Designing an antibody Fv against a bacterial glutaredoxin

A phenylalanine projects from a helix of the target, a glutaredoxin from Gammaproteobacteria, and both chains of the starting antibody gather around its ring. The site continues through a loop to a strand bearing charged side chains.

Target sequence: MNSKTLLLYSGDGCHLCDQAKDIVFQVLPADWRLEEISIRGVPELEARYGVRIPVIAIAGGEEKGWPFTAGQVRKMVGMSEA

Starting design: VH: QVQLVQSGAEVKKPGSSVKVSCKASGGTISIDQMSWVRQAPGQGLEWMGWIVPELGKTNYAQKFQGRVIITADESSNTAYMELNSLKSEDTAVYYCAKSQIIDLRNKGGYIPLPIDIWGQGTMVTVSS VL: DIVLTQTPLSLPVSLGDQASISCRSSQSLVDSNGNNQLHWYLQKPGQSPKLLIYKASKRFSGVPDRFSGSGSGTDFTLKISRVEAEDLGVYFCSQTLNNDTITFGAGTKLELK

Modelled complex:
């Protein structure tokens, strides 16, 4: 996991996950990578995130579940860069 | 902020080749989709192709298949577009442009986002 | 190949006018997720293009709210509610259906009367 990677935990038919991706696209710095991780078929992820998706996270760091704002995402990735 | 800086203007003769460079700063091209788009004087935008360096994938517009080669050098953070067998109608400004991608980690593949950063353009003039 | 047809090709305005630009696609731009993969760019004189609207109606970061996009399927519209001097330039629609190829409309030049 690179220190400039934002994870998005998602699932099938997740309309809110589309909204999350739009927010991320608006504010994610261009040197950051967005990785989408489907929780379907992964029991540990389903247990942890199943009712919480979309969830954004930095590996070894902060998680933020829906709802979240562009400002909250910007702060999350800006704090990790500092 | 990520910036794309392209090599300088070139004047070429018909039948020759041109290779335009596009160096990224403030980010890495390895994790992006890097497109090349040209604009003939007074004309619209024409997509030529893209490369995703991390995946080793290219795709070219049918019009340019066989004449264009898009490459990337990750160590210098630079993308290249080479156009061969130049004709006068290849006279244009050539832009590099980038999109962020969404890596589909446990499904494989990727989804490109819309182009959001463009280089300054490189004028290539093809004349006798 | 997907063809995008913009109208008008030239749109003379006075500052403060409302402006409307059309983009028509030769085939539907709705992807399998229900998103319209139609985007709008502005190229100001002497500059590179910049993203304004993506997925037909979503304003990109930093784009003023006087810009709005609408439409679905094959017919799309970009509107400017009150034209300012910084809005002058050439507007392009673009499509990214299927994540393989990119095409652009011919452009609409927004210019002063």
């Amino acid at each position: 996991m690179n220190s400039k990677t934002l994870l998005l935990y998602s699932g099938d038919g997740c309309h809110l996950c589309d909204q999350a991706k739009d927010i991320v696209f608006q504010v994610l710095p261009a040197d950051w990578r967005l990785e989408e991780i489907s929780i379907r078929g992964v029991p540990e992820l389903e247990a942890r995130y199943g009712v919480r998706i979309p969830v954004i996270a930095i590996a070894g760091g902060e998680e933020k579940g829906w709802p979240f704002t562009a400002g909250q995402v910007r702060k999350m990735v800006g704090m990790s860069e500092a | 902020q990520v910036q794309l800086v392209q090599s300088g203007a070139e004047v070429k003769k018909p039948g020759s080749s041109v290779k335009v460079s596009c160096k990224a700063s403030g980010g890495t091209i390895s994790i992006d989709q890097m497109s090349w788009v040209r604009q003939a004087p007074g004309q619209g935008l024409e997509w030529m192709g893209w490369i995703v360096p991390e995946l080793g994938k290219t795709n070219y517009a049918q019009k340019f298949q066989g004449r264009v080669i898009i490459t990337a050098d990750e160590s210098s953070n630079t993308a290249y577009m080479e156009l061969n067998s130049l004709k006068s109608e290849d006279t244009a400004v050539y832009y590099c442009a980038k999109s962020q991608i969404i890596d589909l980690r446990n499904k494989g593949g990727y989804i490109p986002l819309p182009i959001d950063i463009w280089g300054q353009g490189t004028m290539v003039t093809v004349s006798s | 190949d997907i063809v995008l047809t913009q109208t008008p090709l030239s749109l003379p305005v006075s500052l403060g006018d409302q402006a409307s630009i059309s983009c028509r696609s030769s085939q539907s731009l709705v992807d399998s997720n229900g998103n319209n993969q139609l985007h709008w760019y502005l190229q100001k004189p002497g500059q590179s293009p910049k993203l304004l609207i993506y997925k037909a109606s979503k304003r990109f970061s930093g784009v003023p709210d006087r810009f709005s996009g609408s439409g679905s399927g094959t017919d799309f519209t970009l509107k400017i509610s009150r034209v300012e001097a910084e809005d002058l330039g050439v507007y392009f629609c673009s499509q990214t259906l299927n994540n393989d190829t990119i095409t652009f409309g011919a452009g609409t030049k927004l210019e002063l009367k």

HC and LC mark residues of the antibody's heavy and light chains, and residues without either prefix belong to the target. Numbering runs sequentially along each chain rather than by an antibody scheme. Every complex here is a computed model, so structures and binding outcomes alike are predictions, not measurements.

At the start, the phenylalanine, target F25, meets HC L113, HC P114, HC D116, LC L51, LC Y54 and LC F60, while CDR-H3 pairs its backbone with target L34 and E36. Each mutant is made from, and compared with, the best design so far, called the template.

1. How would you characterise the impact of LC Y54M on the bound state? It is predicted to be greatly destabilised. In the template, this framework tyrosine rests against target D22 and F25 and hydrogen-bonds to Q26. Methionine offers neither an aromatic ring nor a hydroxyl, which may explain the loss, although the mutant cannot be placed reliably enough to read its contacts.

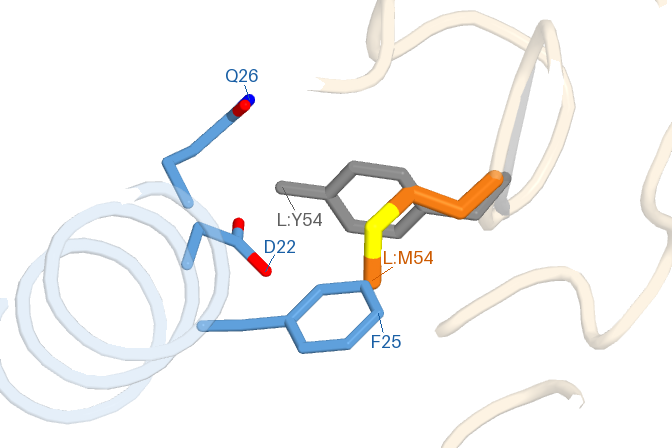
LC Y54M is overlaid on the template's pose, with the old side chain in gray, the new one in orange and target D22, F25 and Q26 in blue. Throughout, dashed lines are the polar contacts of just the one model drawn; the discussion ignores those that don't recur across predictions.

2. Is HC R105W likely to strengthen binding? No, it is predicted to weaken it. This CDR-H3 arginine forms a salt bridge with target E35, lies against E35 and I37, and bonds backbone to backbone with E36. The mutant's pose is uncertain, but tryptophan cannot make the salt bridge, and its broad ring apparently does not compensate.

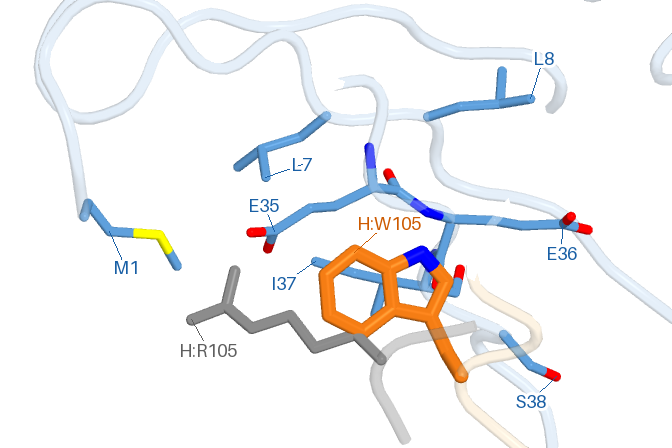
HC R105W is overlaid on the template's pose near target E35, E36, I37 and S38.

3. True or false: with HC Q100R, the antibody no longer binds as well as the template. False; it is predicted to bind better, and this mutant becomes the template. The CDR-H3 glutamine hydrogen-bonds to the backbone of target L28. Arginine keeps that bond, also reaches the backbone of P29 and W32, and settles against F25 and L28. A long, positive hydrogen-bond donor probably suits the carbonyl oxygens of this loop.

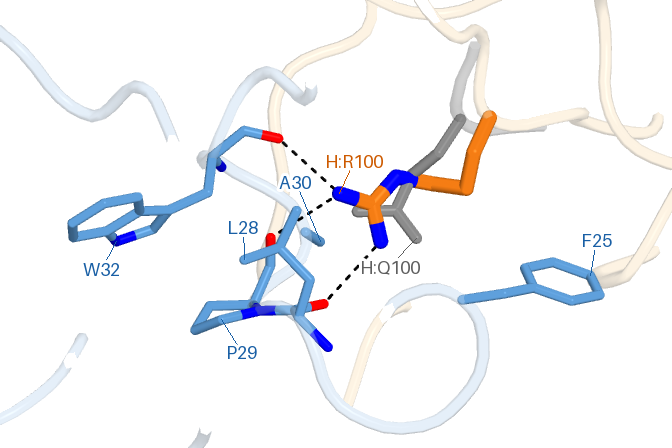
HC Q100R is shown with target F25, L28, P29, A30 and W32.

4. Is binding worse or better with HC R105L? Far worse, according to the prediction, and no dependable pose emerges. Leucine could in principle replace arginine's contact with target I37, but not its salt bridge to E35. Since an aromatic and an aliphatic replacement both lose ground, the positive charge looks important here.

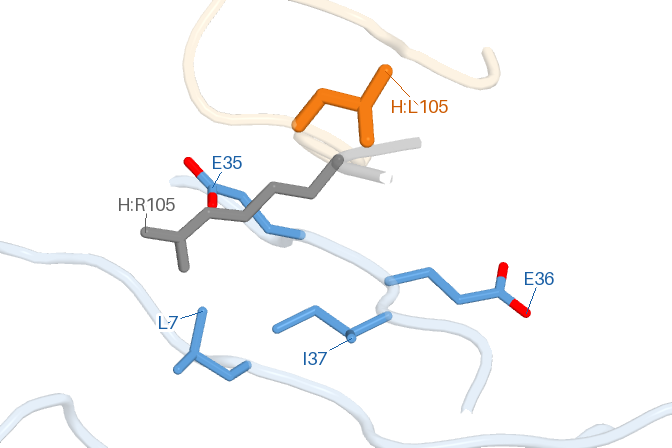
HC R105L is superimposed on the template's pose beside target L7, E35, E36 and I37.

5. Is it correct to say that the HC I101V mutant outperforms the template? No; predicted binding is on par, and the template stays. Isoleucine at this CDR-H3 position only grazes target L34, as does the smaller valine, so there seems to be little contact to lose.

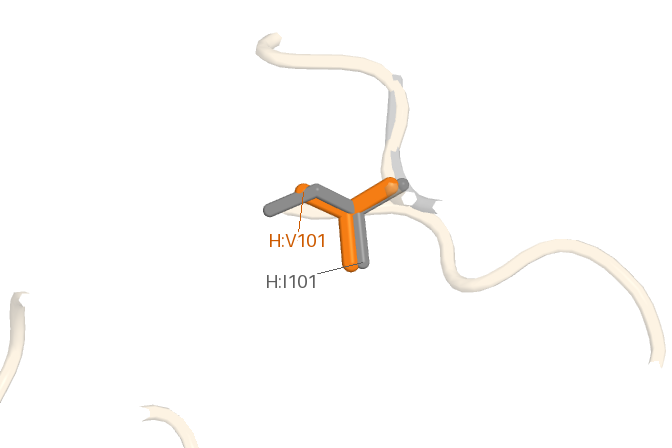
HC I101V is shown with no target residue near enough to draw.

6. What does HC P114E do to the bound state? The modelled complex is strongly destabilised. The CDR-H3 proline sits against target F25, whereas the mutant has no trustworthy placement. Glutamate would bring a charge up to a nonpolar ring and also remove proline's restraint on the loop, and either effect could be responsible.

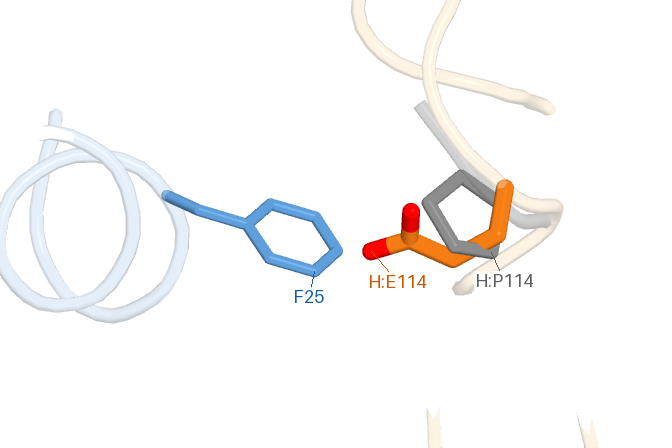
HC P114E is laid over the template's pose next to target F25.

7. Is LC Y54G likely to tighten binding? No, it is expected to weaken it greatly. In the current template, the tyrosine contacts target D22 and F25, with its hydrogen bond now going to D22. Glycine removes the whole side chain and presumably leaves a gap beside F25, though the model settles on no clear arrangement.

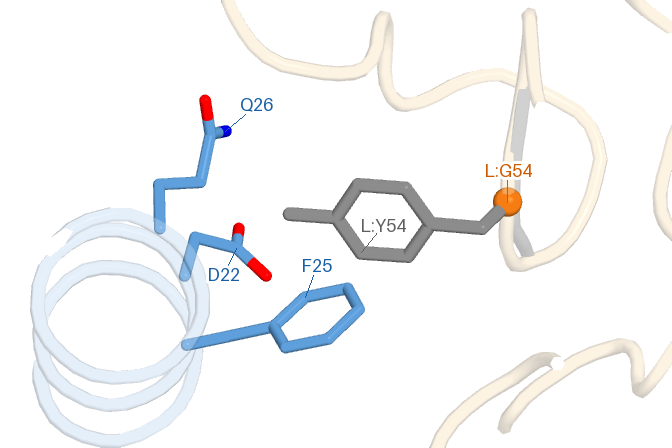
LC Y54G is overlaid on the template's pose with target D22, F25 and Q26.

8. True or false: HC R100E leaves the antibody binding less well than the template. True; predicted binding is much weaker, with no reliable pose. Arginine donates hydrogen bonds to the backbone of target L28, P29 and W32. A charged glutamate side chain cannot donate them and would probably be repelled by the same carbonyl oxygens.

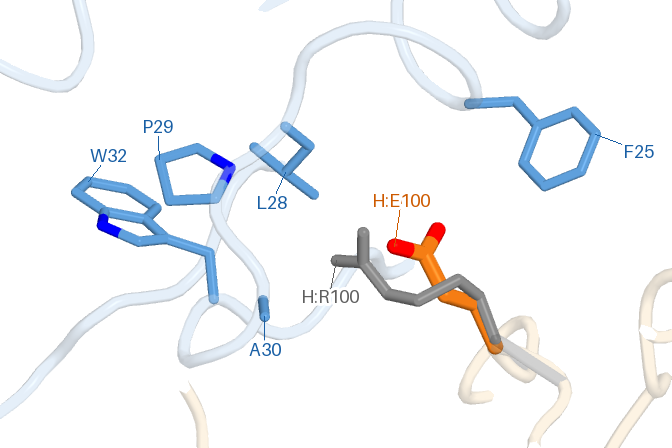
HC R100E is superimposed on the template's pose among target F25, L28, P29, A30 and W32.

9. Does HC R100K make binding worse or better? Neither; the prediction is about unchanged, and arginine stays in the template. Lysine gives up the contact with target F25 but still leans on L28, and it bonds to the backbone of P29, A30 and W32. Taken with the glutamine and glutamate results, this suggests that a positive donor matters more than exactly which carbonyls it reaches.

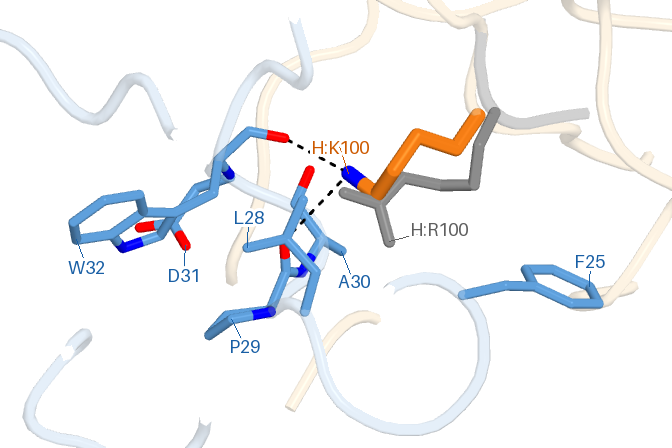
HC R100K is shown with target F25 and the loop from L28 to W32.

10. Is it correct to say that LC Y54S improves on the template? No; it is predicted to underperform by a wide margin, and its pose is unresolved. Serine retains a hydroxyl but lacks the ring that covers target D22 and F25. With methionine and glycine also faring badly, tyrosine's value probably lies in its aromatic surface, perhaps together with the reach this gives its hydroxyl.

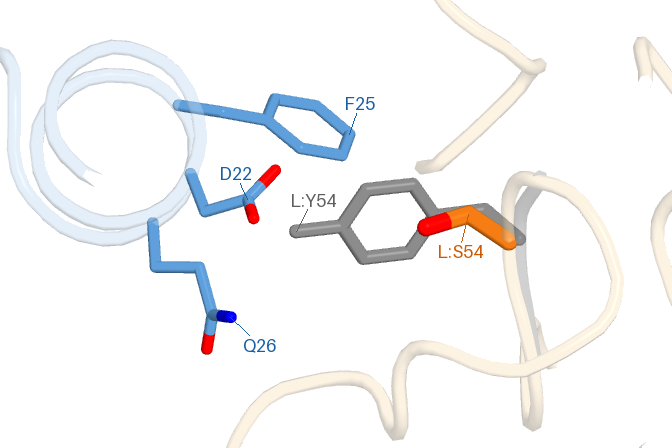
LC Y54S is laid over the template's pose beside target D22, F25 and Q26.

11. How would you describe the effect of HC E54D on the bound state? It is predicted to be stabilised, and the change joins HC Q100R in the template. Both glutamate and aspartate at this CDR-H2 position form a salt bridge with target R33. Elsewhere, HC R105 regains close packing against target E35. The shorter acid may hold its bridge with less loss of flexibility, but the contacts do not establish the cause.

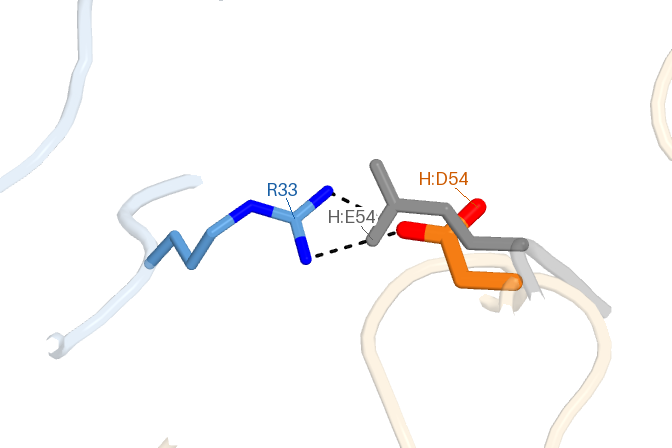
HC E54D is shown with target R33.

12. Is HC D103I likely to strengthen binding? Yes, that is the prediction, and this change is carried forward too. Both residues at this CDR-H3 position pair with the backbone of target L34 and E36 and press against E35. Aspartate, however, puts a negative charge beside that glutamate, and its initial salt bridge to target R33 is already absent from the template. Isoleucine probably helps by relieving the repulsion, and its branched side chain also suits a strand conformation.

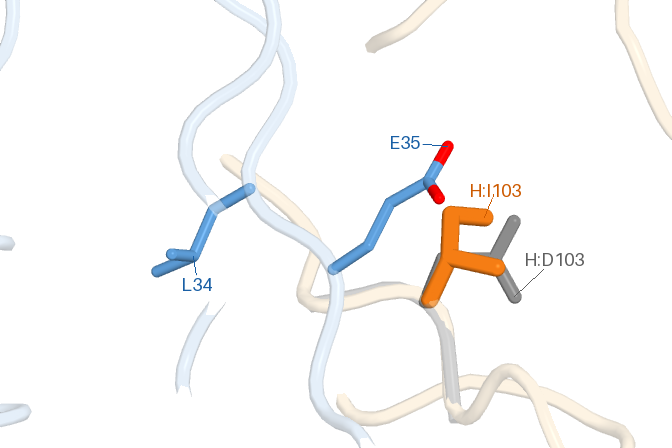
HC D103I is shown with target L34 and E35.

13. True or false: with LC I102T, binding falls below that of the template. False; the mutant is predicted to bind about as well, and the template is kept. Neither isoleucine nor the more polar threonine makes lasting contact with the target from this CDR-L3 position, which plausibly explains the indifference.

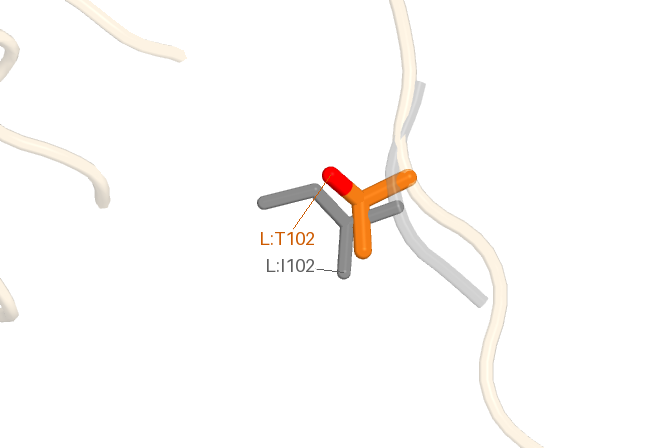
LC I102T is shown with no target residue within drawing range.

14. Is binding worse or better with HC V52I? Neither; computed binding is much the same, so valine stays. This CDR-H2 position has no persistent target contact with either side chain. Elsewhere, HC I31 picks up contact with target W32 and HC K107 with target S38, but these additions bring no evident benefit.

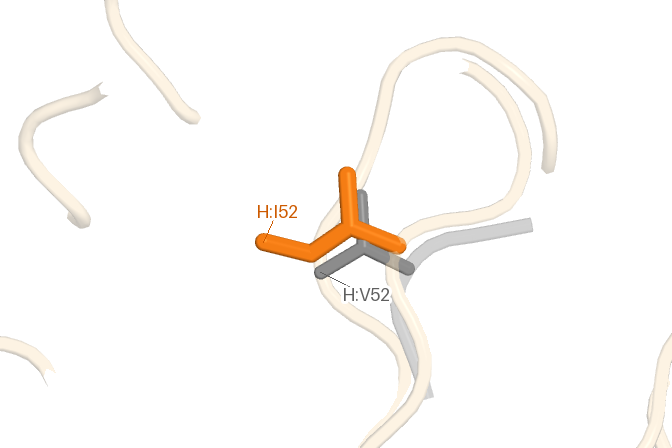
HC V52I is shown with no target residue close enough to include.

15. Is it correct to say that the LC T101I mutant outperforms the template? No; the two are about level in predicted binding, and the change is not kept. Neither residue engages the target consistently from this part of CDR-L3, so the added hydrophobic surface probably has no partner.

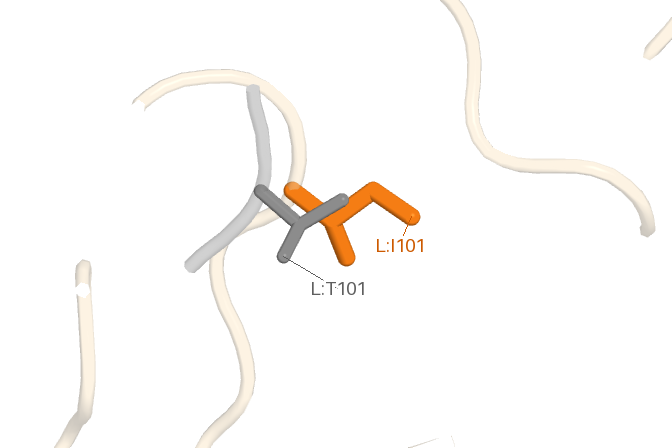
LC T101I is shown with no target residue near enough to appear.

The best design overall carries HC E54D + HC Q100R + HC D103I with the light chain unchanged. It is predicted to bind far better than the starting design, and its interface is modelled with confidence.

Final design: VH: QVQLVQSGAEVKKPGSSVKVSCKASGGTISIDQMSWVRQAPGQGLEWMGWIVPDLGKTNYAQKFQGRVIITADESSNTAYMELNSLKSEDTAVYYCAKSRIIILRNKGGYIPLPIDIWGQGTMVTVSS VL: DIVLTQTPLSLPVSLGDQASISCRSSQSLVDSNGNNQLHWYLQKPGQSPKLLIYKASKRFSGVPDRFSGSGSGTDFTLKISRVEAEDLGVYFCSQTLNNDTITFGAGTKLELK

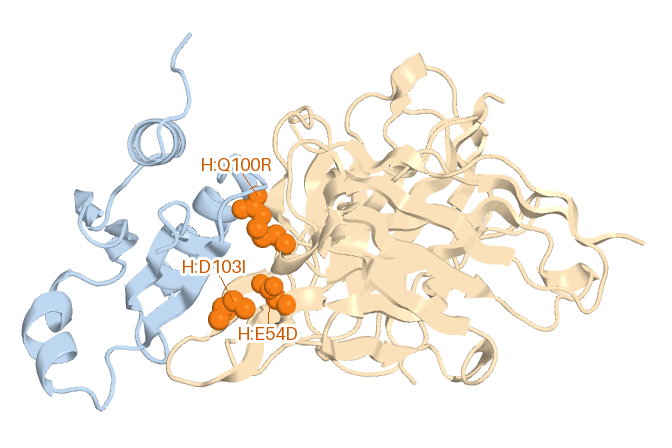
The whole final complex is shown with the target in pale blue, the antibody in pale orange and the side chains of HC E54D + HC Q100R + HC D103I as orange spheres.

At the target's helix, the predictions favor a snug enclosure for F25 that includes tyrosine at LC 54 and proline at HC 114. LC K55 and LC K58 add salt bridges to target D22, although no mutant tests them. At the target loop from L28 to W32, they favor a long, positive donor at HC 100, with arginine and lysine serving about equally.

Along the target's strand, the favored design pairs the CDR-H3 backbone with L34 and E36 and respects the neighbouring charges. That means aspartate in preference to glutamate at HC 54 for target R33, arginine at HC 105 for target E35, and an uncharged isoleucine at HC 103 beside that same glutamate. The predictions argue against acids at HC 100, HC 103 or HC 114, hydrophobic replacements for HC R105, and methionine or small residues in place of LC Y54. Modest changes at positions that scarcely reach the target are expected to offer little.